# Editing a minibinder against limonene-1,2-epoxide hydrolase

The target is limonene-1,2-epoxide hydrolase from Alphaproteobacteria.

Target sequence: MARRFEQFKAVIDAWERKDGAFVLDAMTDDVVWHYAAAIAPPARGKAEAAALIERFAADMHAVEWTIVAHAETADRLFVEGTDAYDTSEGQRVAYPYAGVIDFRGEQICGWRDYVDARTIERLRAGKPRPDHIEDLIAREAA

Starting binder sequence: GSDDDDNDPSPEARARRRELDRQLKRLARQGRRLLAGALKRGTPEDQVLAAVLRNILLMIQNARRDRKLRQMEAVVAFASRTLDEIEAAAAELS

Predicted starting complex, target first:
């Protein structure tokens, strides 16, 4: 059964087409979104999530958010994948991520993305991609 | 500011880094145990949990290597919660 994966995939597809309204409607009013877990403070509630979506849409283009693997319980989804996009400065970046997504009913109430900020910062500065992530980012979507 | 805390050479900061490193070591042991269990059970769901666990273990490894206080504190908080969530999921899935 992949109910939670299908729900999250629809949100990721909306994100890739820059449909921020769909992404927001998929969240509870009290959503907590750790878009860079262990690095940045979360967005709490729809107003902060909306502002974050607008900020990301302004800086990230040609988004490819690939889910490579997933597993779920009744109200929690675990994912592994890659995030790739063009920056406004013209750099194509790609890096692996892991995520944990909490659901309440049919909506996301928690979303925690784990990323390596050091790798992202170096890629955005035009540094070469580290060899140790090449196998991870080459994987195909589930 | 908070960047200054990451580079603080004081005895207090060194003690905090040592404490956080001990916590990261315990979390790494938990993560490796969960990974070994998932690989032994070997279900398709366990293989996905194993992939998530490998990413979390990498975050822990990087935090221990880099020794930046904010990174270490943040990884401790998020890894401890996520490893507990995976442990519960593994029990539910089995």
């Amino acid at each position: 059964m992949a109910r939670r994966f299908e729900q999250f995939k629809a949100v990721i597809d909306a994100w890739e087409r820059k449909d921020g309204a769909f992404v927001l409607d998929a969240m509870t009013d009290d959503v907590v979104w750790h878009y860079a877990a262990a690095i940045a403070p979360p967005a709490r509630g729809k107003a902060e999530a909306a502002a974050l979506i607008e900020r990301f849409a302004a800086d990230m283009h040609a988004v490819e958010w690939t889910i490579v693997a997933h597993a779920e319980t009744a109200d929690r989804l675990f994912v592994e994948g890659t995030d790739a996009y063009d920056t406004s400065e013209g750099q194509r970046v790609a890096y692996p991520y892991a995520g944990v997504i909490d659901f309440r009913g049919e909506q996301i109430c928690g979303w925690r993305d784990y990323v390596d900020a050091r790798t992202i910062e170096r890629l955005r500065a035009g540094k070469p991609r580290p060899d140790h992530i090449e196998d991870l980012i080459a994987r195909e979507a589930a | 500011g908070s960047d200054d805390d990451d580079n603080d050479p004081s005895p207090e900061a060194r003690a905090r880094r040592r404490e956080l490193d001990r916590q990261l070591k315990r979390l790494a042991r938990q993560g490796r145990r969960l990974l070994a269990g998932a690989l032994k059970r070997g279900t398709p769901e366990d293989q996905v949990l194993a992939a998530v666990l490998r990413n979390i273990l990498l975050m822990i490894q990087n935090a221990r290597r880099d020794r930046k206080l904010r990174q270490m504190e943040a990884v401790v908080a998020f890894a401890s919660r996520t490893l507990d969530e995976i442990e519960a999921a593994a029990a539910e899935l089995s």

Every structure and binding outcome described here is a computational prediction, not a measurement.

## Step 1: V48L

V48L sharply decreases predicted affinity relative to the starting design. Binder V48, on helix 3, rests against A69, H70 and A71 in a strand of the target. With leucine there, the binder has no reliable placement, which suggests that the site cannot fit a longer side chain. The starting design remains the running best.

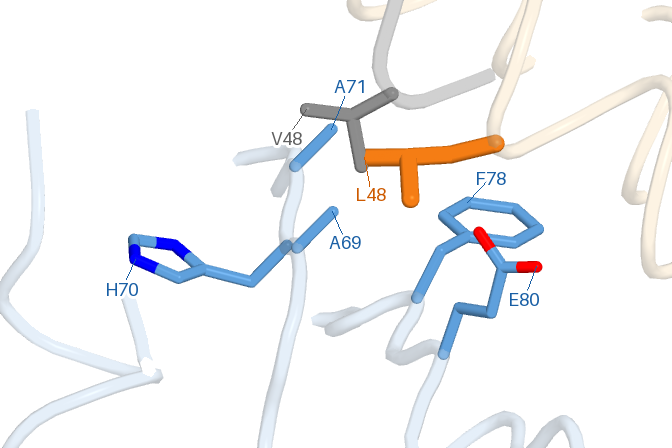
V48L is shown near target A69, H70 and A71, with the old side chain gray, the new one orange and target residues blue. Dashes in these pictures mark polar contacts in a single prediction; some don't hold up in repeat predictions, and the text doesn't count them.

## Step 2: M59I

M59I is expected to help. Both side chains at this helix 3 position lie against target Y114, so the contact changes occur elsewhere. Binder V52 gains contact with target Y114, binder L58 with target D116 and binder V75 with target A38, while binder I86 leaves target F78. The shorter, less flexible isoleucine may let the helices settle differently. This variant becomes the running best.

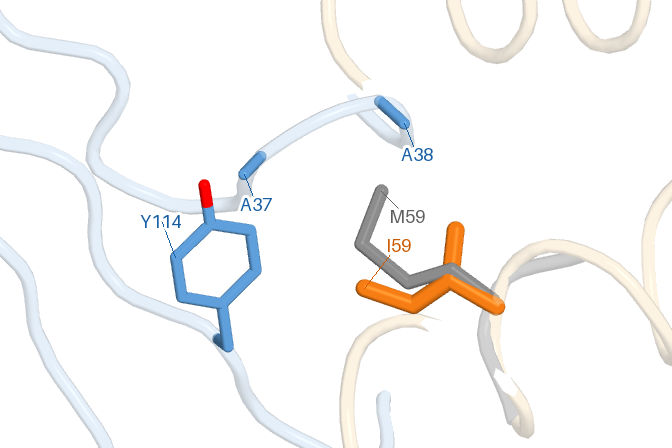
M59I appears beside target A37, A38 and Y114, with the old binder laid onto the new pose.

## Step 3: E45L + L49I

With E45L + L49I, predicted affinity falls steeply. In the running best, these helix 3 residues meet target A71 and F78, respectively, but the variant has no dependable bound arrangement. Removing the glutamate's charge or moving the branch at position 49 closer to the backbone could be responsible. The two effects cannot be separated, and neither edit is kept.

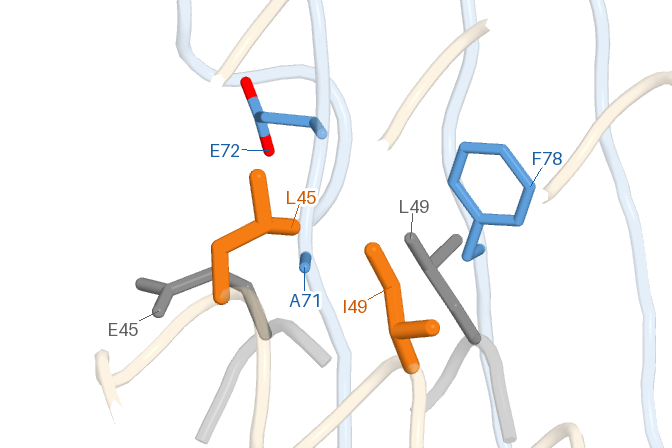
E45L + L49I is shown with target A71, E72 and F78.

## Step 4: L93D

L93D is expected to hurt greatly and is set aside. Binder L93, near the end of helix 4, only grazes target A71 and E72, yet the aspartate variant cannot be placed with confidence. Such light contact does not explain so large an effect. Repulsion from target E72 is one possibility, and loss of a leucine that supports the binder's own fold is another.

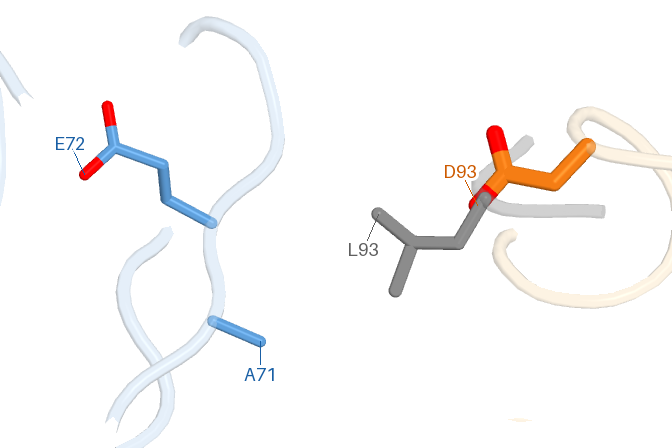
L93D is drawn next to target A71 and E72.

## Step 5: N62D

N62D leaves predicted affinity about the same. Binder N62, on helix 3, just brushes target loop residue D116, and the aspartate has no persistent target contact. Elsewhere, binder R81 gains a salt bridge to target D102, and binder I86 returns to target F78. These added contacts bring no clear advantage, so the running best keeps N62.

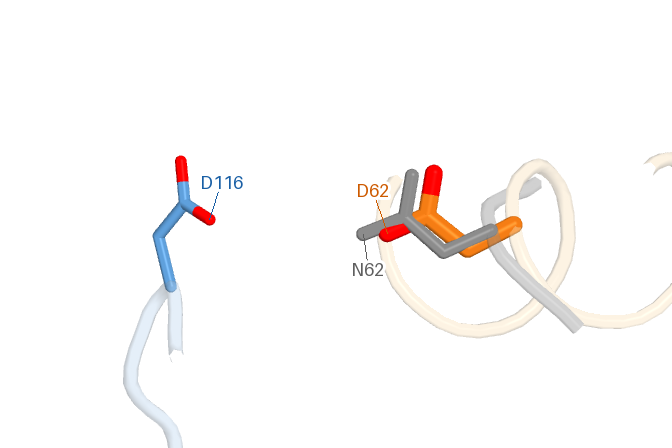
N62D is shown alongside target D116.

## Step 6: V48F

Predicted affinity decreases greatly with V48F. In the running best, the valine is surrounded by target A69, H70, A71, F78 and V79, whereas the phenylalanine variant finds no convincing position on the target. Together with step 1, this suggests a size limit: both replacements remain hydrophobic, but both need more room than valine. The edit is dropped.

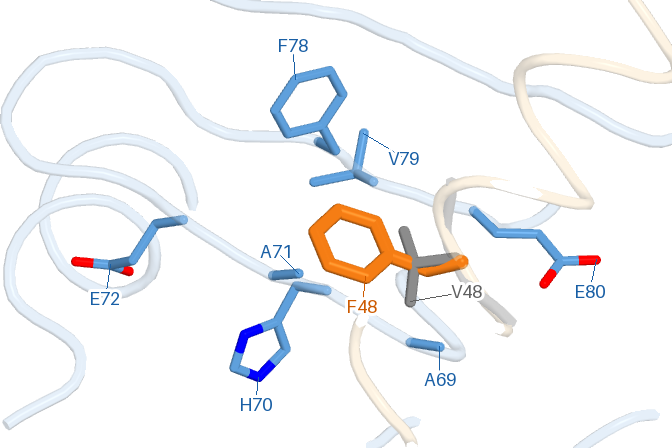
V48F is laid onto the earlier design's pose among target A69, H70, A71, F78 and V79.

## Step 7: L49K

L49K causes a large decrease in predicted affinity. Binder L49 lies against the ring of target F78, and with lysine the modelled complex becomes uncertain. A likely reason is that this nonpolar patch suits leucine better than a flexible chain whose charged tip needs water or a polar partner. The running best retains L49.

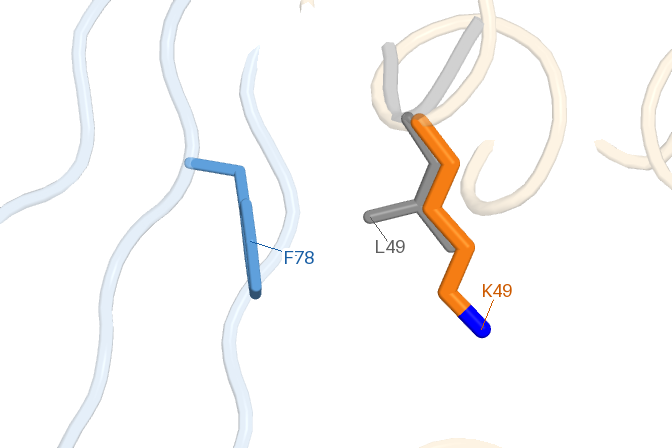
L49K is overlaid on the earlier design's pose beside target F78.

## Step 8: L58R

L58R is expected to hurt. Both leucine and arginine at this helix 3 position touch target D116, but no salt bridge appears with arginine despite the opposite charges. The edit may sacrifice hydrophobic packing without reaching the geometry a charge pair requires. It is not carried forward.

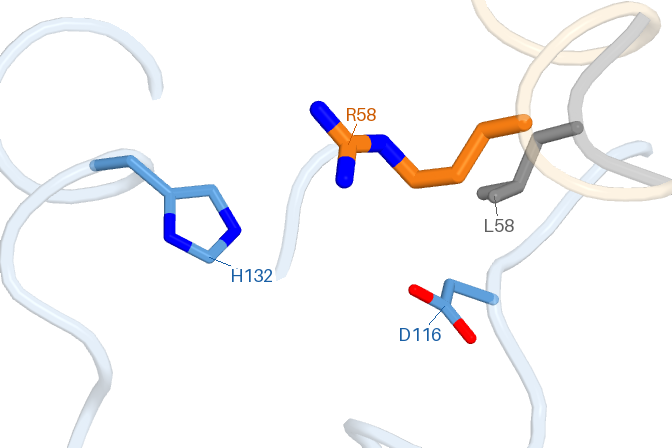
L58R is shown with target D116 and H132.

## Step 9: E92T

E92T decreases predicted affinity, so the running best keeps its glutamate. This helix 4 position touches target T73 before and after the edit, which leaves the result unexplained by contacts. Threonine is generally less favorable in a helix than glutamate and may loosen this end of the binder.

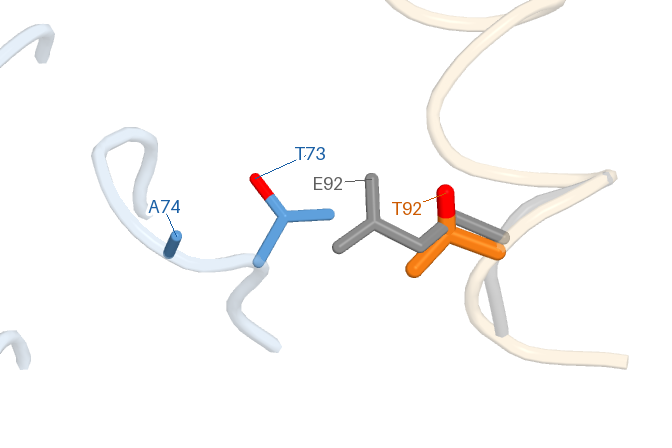
E92T appears next to target T73 and A74.

## Step 10: E45M

Predicted affinity decreases with E45M, and the edit is discarded. Methionine keeps the glutamate's contact with target A71 but finds no additional partner. The contacts offer no clear cause, although a partly exposed position might prefer a charged side chain. That reading would also fit step 3, where E45L is not tested alone.

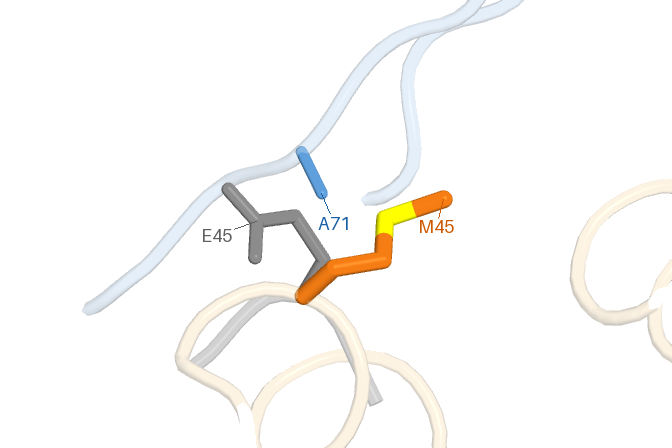
E45M is drawn beside target A71.

## Step 11: L93T

L93T is expected to hurt severely. The leucine's light touch on target A71 and E72 again gives way to a complex with no reliable arrangement. Because threonine is neutral, charge repulsion cannot account for both this result and step 4. A shared explanation is that binder position 93 needs a hydrophobic, helix-favoring residue to hold helix 4 in place. L93 stays.

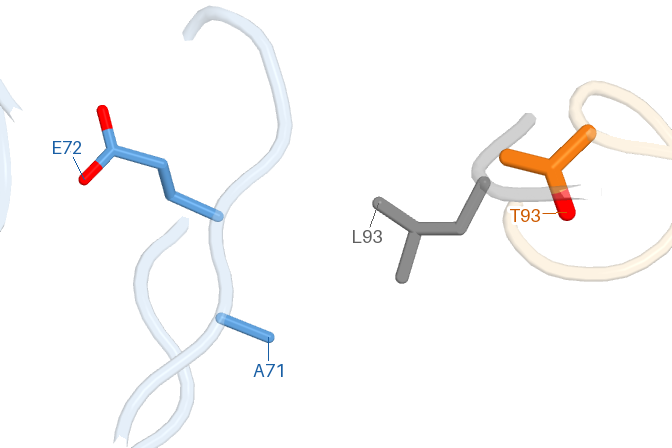
L93T is laid onto the earlier design's pose near target A71 and E72.

## Step 12: F78D

F78D greatly increases predicted affinity. The binder's own F78, on helix 4, lies against target loop residues A37 and A38 and strand residue Y114. Aspartate keeps the contacts with A38 and Y114 and adds a hydrogen bond to that tyrosine. Further along the helix, binder R81 now touches target R112, binder T82 hydrogen-bonds to the same arginine, and binder I86 meets target F78.

A small polar side chain may suit this partly polar surface and allow helix 4 to sit more snugly. The running best now carries M59I + F78D.

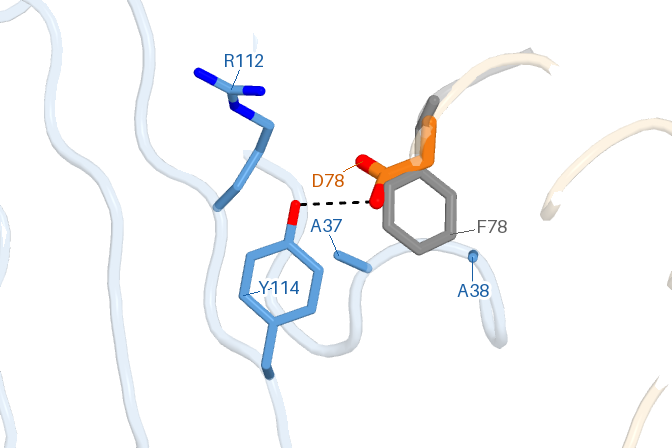
Binder edit F78D is shown with target A37, A38, R112 and Y114.

## Step 13: V48A + I59L

Together, V48A + I59L increase predicted affinity. Alanine preserves the valine's contacts with target A69, H70, F78 and V79. At position 59, isoleucine only skims target A37, A38 and Y114, while leucine rests firmly on target I39 and Y114. Binder Q47 also gains contact with target A69 and a hydrogen bond to target E80, although binder V52 and T82 lose their packing against target A98 and Y114, respectively.

Alanine may let helix 3 approach the strands more closely, and leucine may fill its site better, but neither edit can be credited alone. Both enter the running best, alongside F78D.

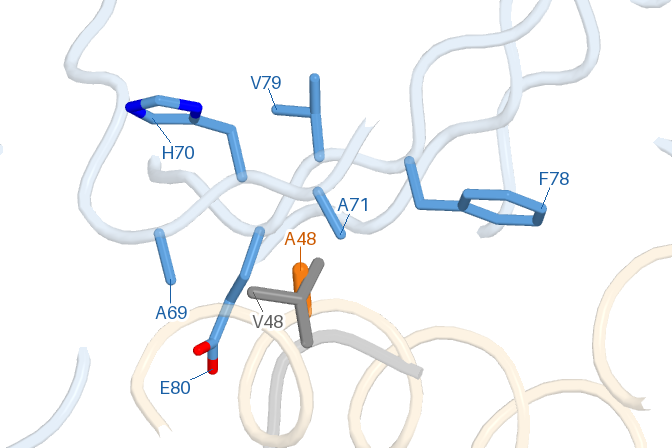
V48A is shown among target A69, H70, F78, V79 and E80.

## Step 14: Q47R + D78F

Q47R + D78F makes little difference to predicted affinity. On helix 3, arginine trades the glutamine's contact with target A69 and hydrogen bond to target E80 for a salt bridge to E80, while approaching the like charge of target R139. Phenylalanine gives up the hydrogen bond to target Y114 but spreads across target H34, A37, A38, R112 and Y114. Binder T82 also regains its packing against that tyrosine.

Reversing the edit from step 12 thus carries no evident net cost here. Q47R may offset a loss, or the edits from step 13 may make phenylalanine easier to accommodate. The running best keeps Q47 and D78.

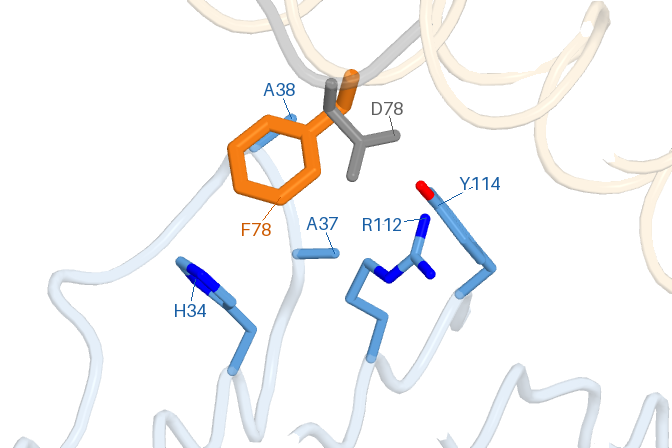
D78F appears with target H34, A37, A38, R112 and Y114.

## Step 15: E45R

E45R is expected neither to help nor to hurt appreciably. Arginine touches target A71 as glutamate does, while binder A48 loses contact with target V79. Since charge reversal is tolerated here and methionine is unfavorable in step 10, polarity may matter more than the sign of the charge. E45 is retained.

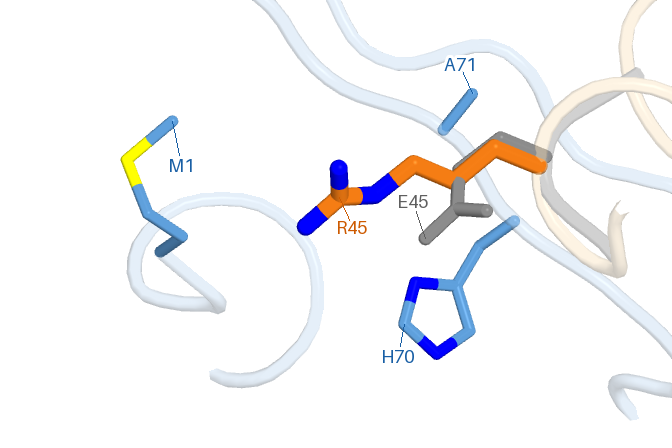
E45R is drawn near target M1, H70 and A71.

## Step 16: T82F + E85Q

T82F + E85Q sharply decreases predicted affinity. In the running best, binder T82 hydrogen-bonds to target R112 and Y114, and binder E85 forms salt bridges with target R76 and R112. The edited binder has no trustworthy placement. Phenylalanine adds bulk and lacks the threonine's hydroxyl, while glutamine lacks the glutamate's charge, so either helix 4 edit could contribute. Neither is adopted.

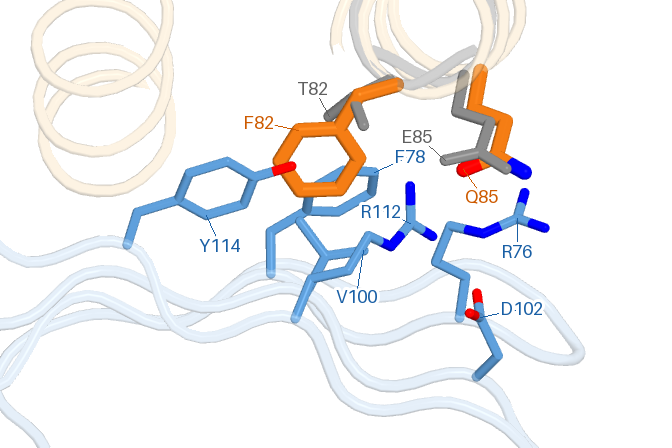
T82F + E85Q is overlaid on the earlier design's pose near target R76, D102, R112 and Y114.

## Step 17: E85A

Predicted affinity holds roughly steady with E85A, and the running best is unchanged. Alanine still touches target R76 but loses the salt bridges to target R76 and R112, along with the unfavorable proximity of like charges at target D102. Target R112 gains a salt bridge with binder D78 and loses its hydrogen bond to binder T82. These changes may roughly cancel. The tolerance for an uncharged residue makes T82F the likelier cause of the decrease in step 16, although that edit is never tested alone.

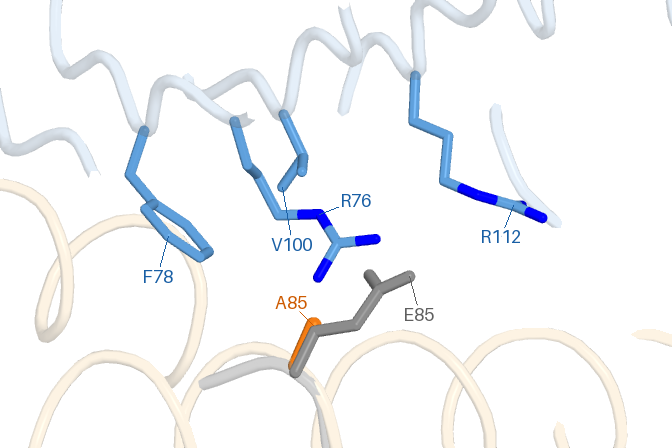
E85A is shown with target R76, F78, V100 and R112.

## The final design and what the target favors

The overall best is the design from step 13. It differs from the start by V48A + M59L + F78D and has much higher predicted affinity.

Final binder sequence: GSDDDDNDPSPEARARRRELDRQLKRLARQGRRLLAGALKRGTPEDQALAAVLRNILLLIQNARRDRKLRQMEAVVADASRTLDEIEAAAAELS

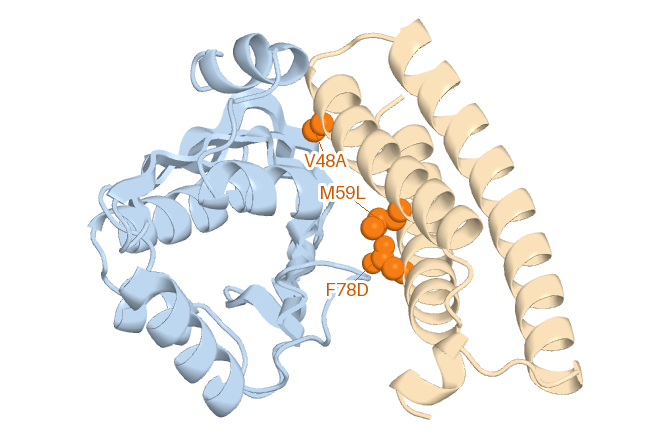
The final complex shows the target in pale blue and the binder in pale orange, with side chains that differ from the start as orange spheres.

On binder helix 3, the predictions favor a small residue at position 48, against the target strands, and leucine at 49, against target F78. Hydrophobic binder residues V52, I56 and L59 gather around target Y114. Position 45 accepts either glutamate or arginine.

On helix 4, they favor hydrogen-bonding side chains facing target Y114 and R112, supplied by aspartate at 78 and threonine at 82, though the advantage of aspartate may depend on the other residues present. Binder I86 and A89 add nonpolar contact with target F78, while the salt bridges of binder E85 appear dispensable. Leucine is preferred at 93 despite its slight target contact.

The predictions argue against bulky residues at binder position 48, lysine at 49, methionine at 45, arginine at 58, threonine at 92 and short polar residues at 93. They also disfavor the combinations E45L + L49I and T82F + E85Q.